This site asks a binder to cover exposed greasy side chains on a short helix and its neighboring loops while accommodating the lysines and histidine among them. The target is the ferredoxin subunit of a non-heme iron oxygenase from a Candidatus Heimdallarchaeota archaeon, and the binder is a 90-residue helical miniprotein. Nobody has measured binding here; all structures and outcomes are computed.

Target: MKEKILMSTLKLCSVSEIPDNDVKTFKIENKDIAVFKVEGKFYAIDRLCTHLKGNLAKGKLDGKTIKCPLHGSVFSLKTGELLRPPGTVAGWFKKAKNTHIYKTSVKDGLLYIEIKE

Starting binder: MSEREREIEELMKRLKKASFELYEMLYKLLDKAEDLSPVQEQILKVDAIHEAIHEAIMSGKVPDEAIDRAIKRYKEEMKREIEELARRIQ

In silico complex, binder last:
Amino acid sequence: MKEKILMSTLKLCSVSEIPDNDVKTFKIENKDIAVFKVEGKFYAIDRLCTHLKGNLAKGKLDGKTIKCPLHGSVFSLKTGELLRPPGTVAGWFKKAKNTHIYKTSVKDGLLYIEIKE
Amino acid sequence: MSEREREIEELMKRLKKASFELYEMLYKLLDKAEDLSPVQEQILKVDAIHEAIHEAIMSGKVPDEAIDRAIKRYKEEMKREIEELARRIQ
Repeated sequence: MKEKILMSTLKLCSVSEIPDNDVKTFKIENKDIAVFKVEGKFYAIDRLCTHLKGNLAKGKLDGKTIKCPLHGSVFSLKTGELLRPPGTVAGWFKKAKNTHIYKTSVKDGLLYIEIKE
Repeated sequence: MSEREREIEELMKRLKKASFELYEMLYKLLDKAEDLSPVQEQILKVDAIHEAIHEAIMSGKVPDEAIDRAIKRYKEEMKREIEELARRIQ
């Protein structure tokens, strides 16, 4: 019996469960993840914005960027990089950071995600 | 810097300080709440009132004493609402 020490590959759903330009959320292994489908590709990030925990799954998807609905932080879906800081006095109170991204893969019409343990 | 510019700056500092105290309270609740929506709705309310007072300061049409009173009431009322919210989360 082999034990995985570094990474787990977990099944999320059928690829058909996520329409193009849409999102599905998952809570897996104490991770809270949003998976976006853009131009047939899947991008997985932490669901909660690094600023004040705005729900990125309810944000504005624009190409391969996601805008937080709470204070307007913009993240790259490809790299997790913060592209635009949070606005207003809330942005002065607390800064946003880059978000974490997760590697995804597709096999036999099923979507998988890699989680570090 | 003119005396009027200094007075405006002091009002802005008081407003910012009040808002930061409220955000600090709300940030602590985000860490504890299972449902984040009520806390985030309160954050948006704090945002909106901060912006309204900011606009009143910058307009030059509201006396400084009225601004000070508005800041104190804003802080007191929002603090009361946040404390009520905290009790419901517990």

Each candidate is compared with the template, the best design so far. Residues are the binder's unless marked as the target's.

The first candidate is F20I/H50Y. F20, on helix 1, lies against target V89, W92 and F93, while H50, on helix 2, touches target V89. Modeling suggests a large loss of affinity. No reliable binding pose emerges, and neither mutation can be blamed separately.

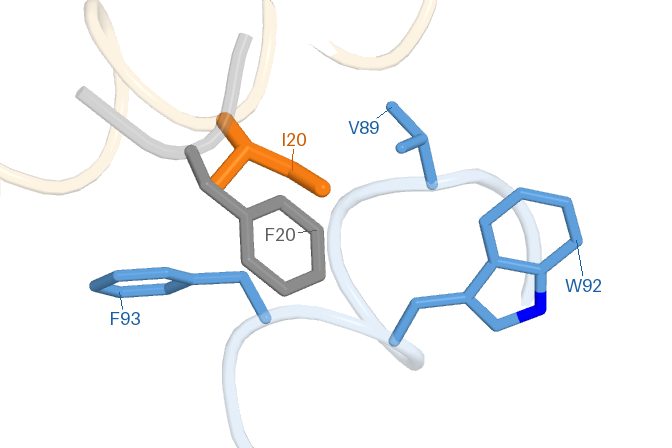
F20I beside target V89, W92 and F93, with the old side chain gray, the new one orange and target residues blue. The close-ups each come from a single predicted structure, whose polar contacts are dashed; the discussion ignores those that don't recur across predictions.

Q40H changes a helix 2 glutamine that hydrogen-bonds to the backbone of target L52 and K53 and touches target L70. The predicted interface is better, and this becomes the template. Histidine keeps those interactions and adds target G54, although I43 slips off target L52. Its flat ring may fit the loop more snugly.

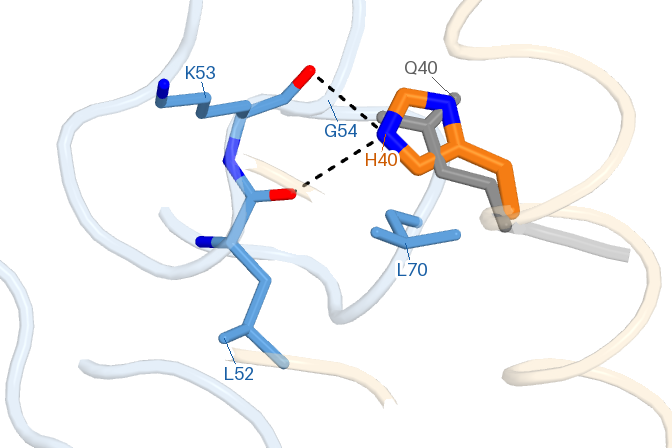
Q40H with target L52, K53, G54 and L70.

F20K puts lysine in place of the ring that meets target V89, W92 and F93. Predicted affinity drops sharply. Lysine still reaches target W92 and F93 but misses V89, and a flexible, charged chain is probably poor cover for this greasy patch.

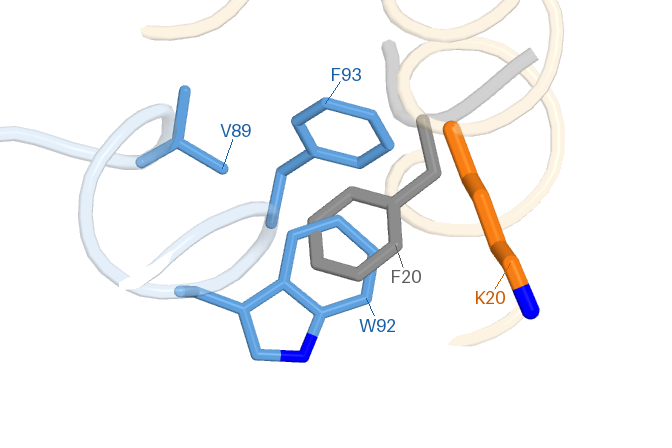
F20K with target V89, W92 and F93.

S19G/F20K pairs that mutation with one at the neighboring serine, which has no stable target contact. Honestly, the model makes this look like a big step backward. G19 grazes target F93, K20 holds only that residue, and K16 leaves target W92. H50 and H54 pick up target F93 and W92 respectively, apparently too little to replace the phenylalanine.

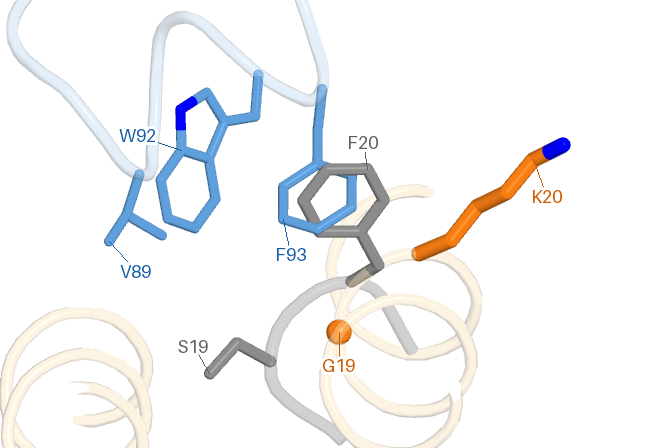
S19G/F20K with target V89, W92 and F93.

Y27M/L44A changes a helix 1 tyrosine resting on target L52, F93 and K94, and a helix 2 leucine on target L70. The prediction is unfavorable. Methionine keeps the tyrosine's partners while alanine loses its own, so I suspect the shortened side chain, though the pair doesn't prove it.

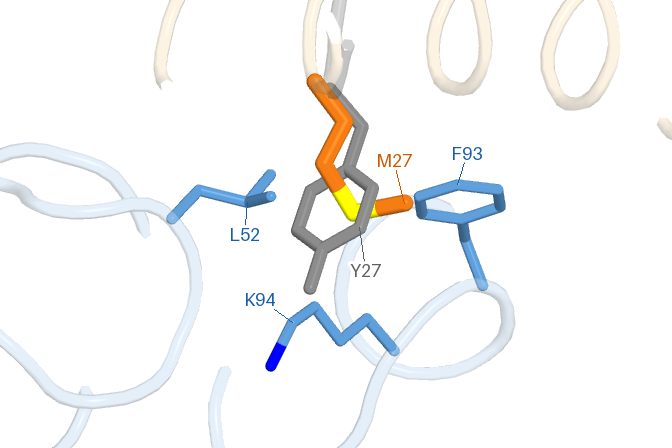
Y27M with target L52, F93 and K94.

S19G alone removes the serine side chain, which holds nothing steadily on the target. Modeling suggests the binder loses affinity. Glycine makes no stable contact either, so contacts don't explain this; it may destabilize helix 1.

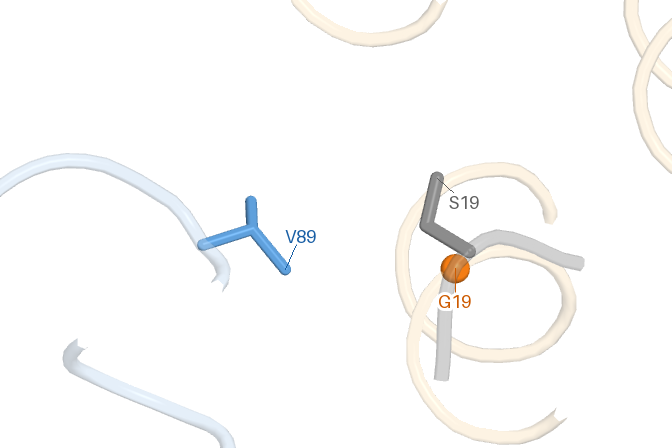
S19G near target V89.

L30E replaces a helix 1 leucine that sits on target L52. The computed interface is far worse, with no dependable pose. Pressing a carboxylate against leucine likely costs too much in lost hydration, even with target K53 nearby.

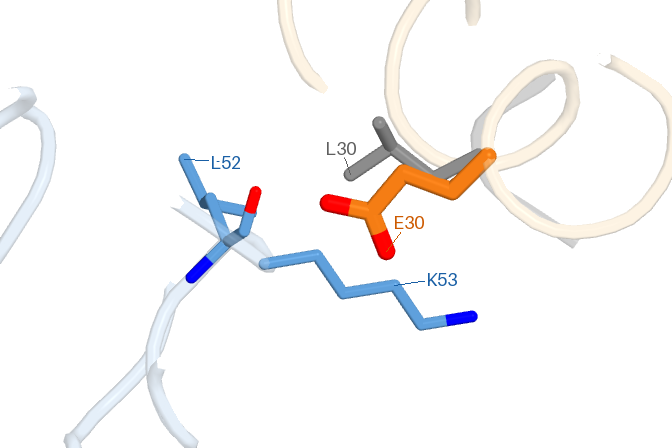
L30E with target L52 and K53.

Y23D swaps out the helix 1 ring covering target V89, A90 and F93. Predicted affinity falls steeply, and the model cannot place the binder with confidence. Aspartate is presumably too short and too polar for that surface.

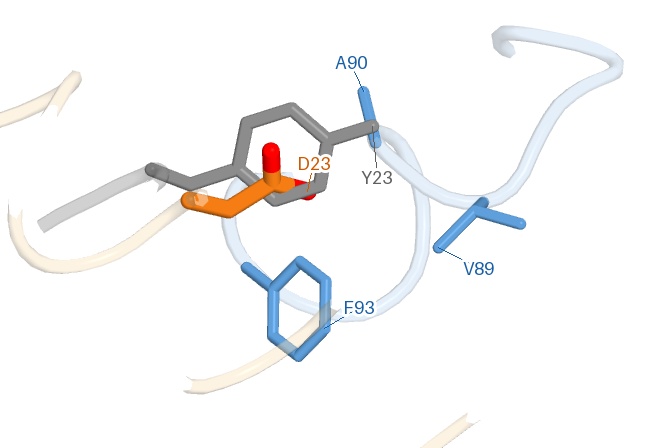
Y23D with target V89, A90 and F93.

D47E lengthens the helix 2 acid that touches and hydrogen-bonds to target H71. Frankly, it looks like a major setback in the model, which finds no convincing pose. The charge is unchanged, so side-chain length probably matters.

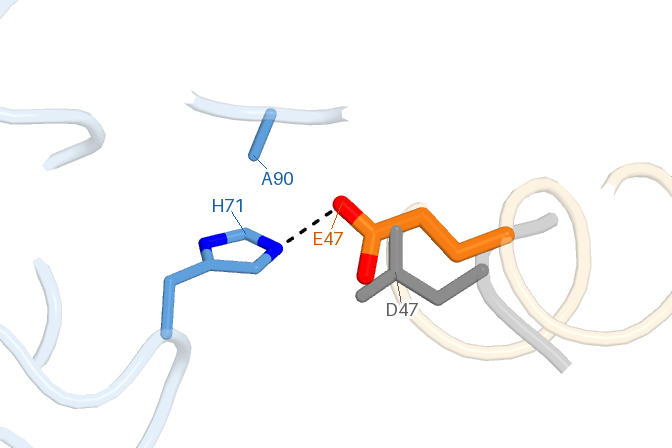
D47E with target H71 and A90.

H50M replaces the histidine on target V89. The computed effect is unfavorable. Methionine keeps that contact and M12 gains target W92, but F20 loses target V89. The contacts don't clearly explain the result.

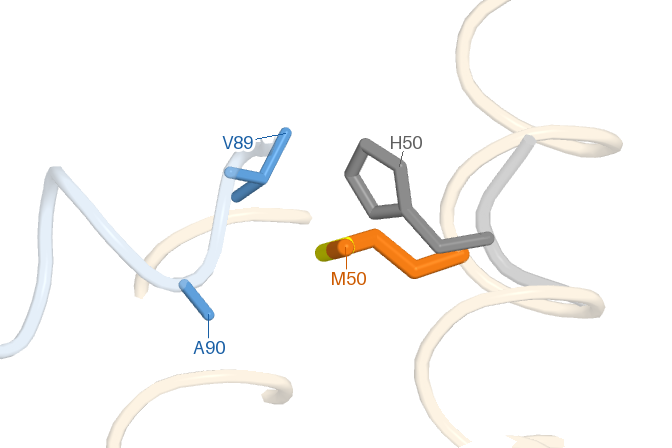
H50M with target V89 and A90.

Y27D puts a small acid where tyrosine lies against target L52, F93 and K94. Modeling suggests a gain in affinity, making this the new template. Aspartate still touches target L52 and F93 and now forms a salt bridge with target K94, the likely source of the gain.

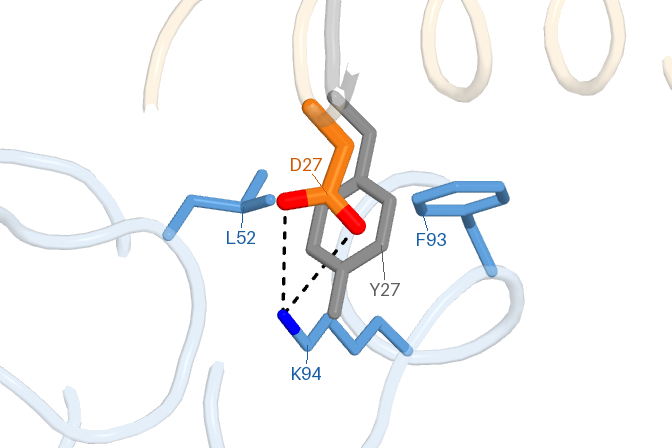
Y27D with target L52, F93 and K94.

D27E/I43F lengthens that salt-bridging acid and enlarges a helix 2 isoleucine that only brushes target L70 and H71. The predicted interface is worse. E27 keeps the bridge and F43 packs against target L52, L70 and H71, but H40 loses its hydrogen bond to target L52 and D47 its packing on target H71. The ring may crowd its neighbors, though its effect isn't isolated.

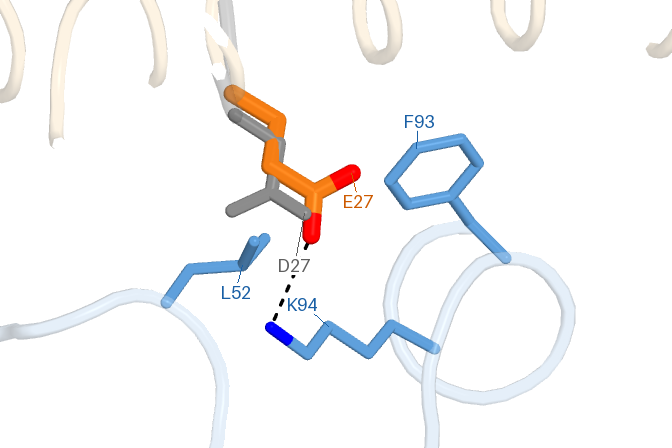
D27E with target L52, F93 and K94.

L44F/D47E changes the residues on target L70 and H71, respectively. Predicted affinity is far down. Both replacements keep those contacts, including the hydrogen bond, while F20 loses target V89. Given D47E's earlier showing, the longer acid is the main suspect, perhaps shifting how the helices sit.

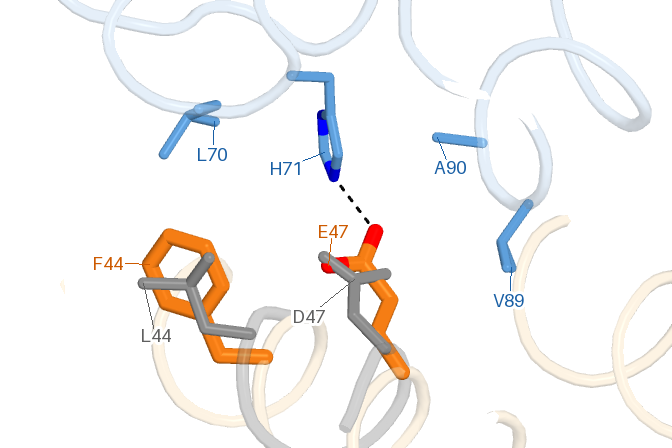
L44F/D47E with target L70, H71, V89 and A90.

K16W/L30I alters two helix 1 residues, the lysine on target W92 and the leucine now touching target L52 and K53. Honestly, the prediction is a long step backward. W16 reaches target V89 as well as W92, but I30 keeps only target K53. Uncovering target L52 could be the cost, or tryptophan may be too bulky.

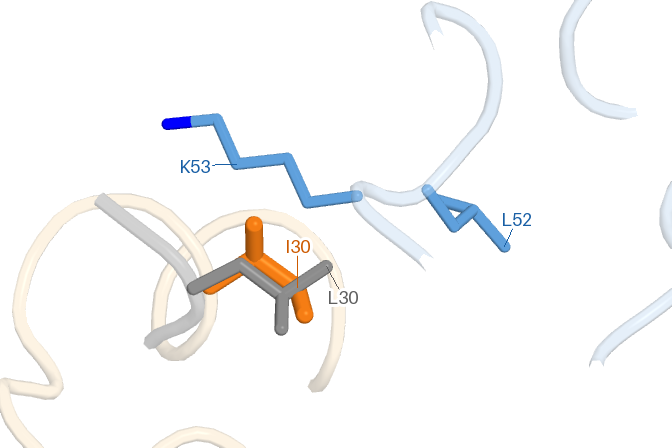
L30I with target L52 and K53.

E41K/H50F reverses a helix 2 charge with no stable target contact and replaces the histidine on target V89. The prediction is favorable, and the template takes both mutations. K41 stays off the target, F50 only grazes target V89, and F20 leaves it. Meanwhile, E51 hydrogen-bonds to target T88 and packs against V89, and M12 reaches target W92. The benefit may come from this reseating, but neither mutation can claim it alone.

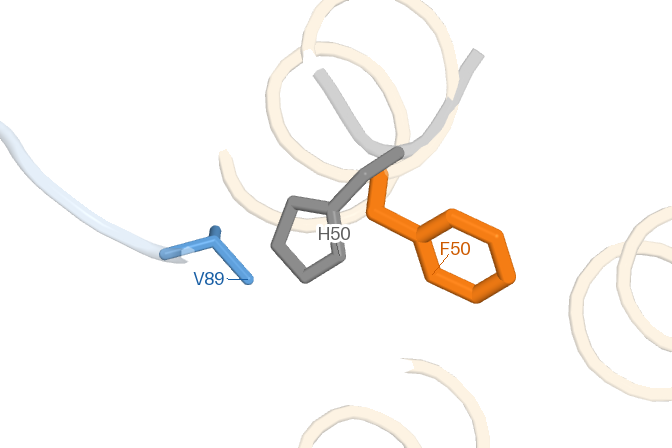
H50F with target V89.

S19G/R80K changes the serine, now grazing target V89, and a helix 3 arginine with no lasting target contact. Modeling suggests weaker binding. Neither new residue holds the target. F50 settles onto target V89 and W92, but E51 loses its hydrogen bond to target T88 and H54 leaves target W92. Glycine may again be loosening the helix.

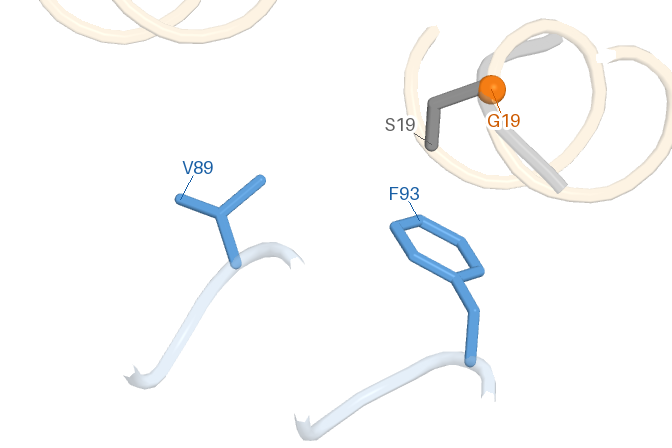
S19G with target V89 and F93.

D27P replaces the aspartate that touches target L52 and F93 and pairs with target K94. The computed interface is far worse, without a trustworthy pose. Proline removes the charge and probably kinks helix 1.

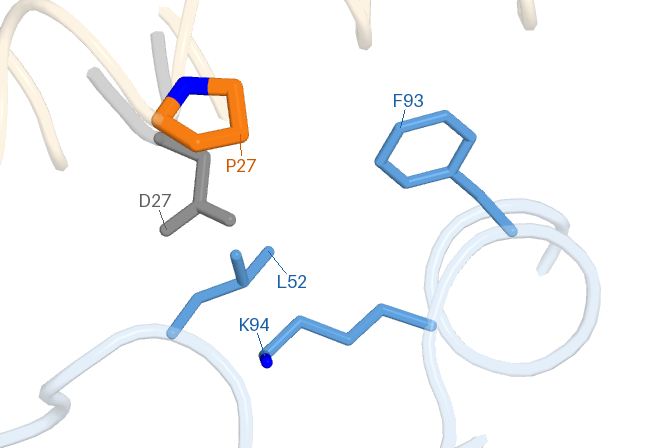
D27P with target L52, F93 and K94.

The best design overall is Y27D/Q40H/E41K/H50F, predicted to be far better than the start and to have a confidently modeled interface.

Final binder: MSEREREIEELMKRLKKASFELYEMLDKLLDKAEDLSPVHKQILKVDAIFEAIHEAIMSGKVPDEAIDRAIKRYKEEMKREIEELARRIQ

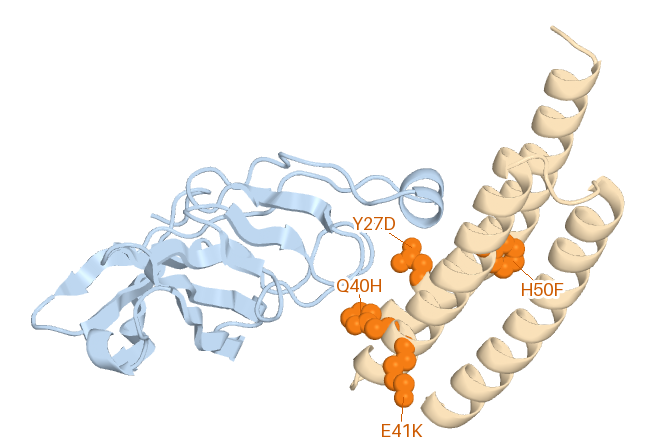
The final complex, with the target pale blue, the binder pale orange and the side chains that differ from the start as orange spheres.

For this target, the predictions favor aromatics at binder positions 20 and 23, covering the target's V89, A90, W92 and F93 between them, and leucine at 30 against target L52. Around that core they favor aspartate at 27 for target K94, histidine at 40 for the backbone of target L52 and K53, and the short aspartate at 47 for target H71. K41 and F50 are supported only as a pair. The final model also has D31 pairing with target K53, L44 on target L70, E51 bonding to target T88, and M12, K16 and H54 around target W92, though none is tested alone.

The predictions argue against lysine at 20, acids at 23 or 30, a longer acid at 47, methionine at 50, and glycine at 19 or proline at 27 within helix 1. Extra bulk deserves caution too, since several candidates gain contacts and still model worse.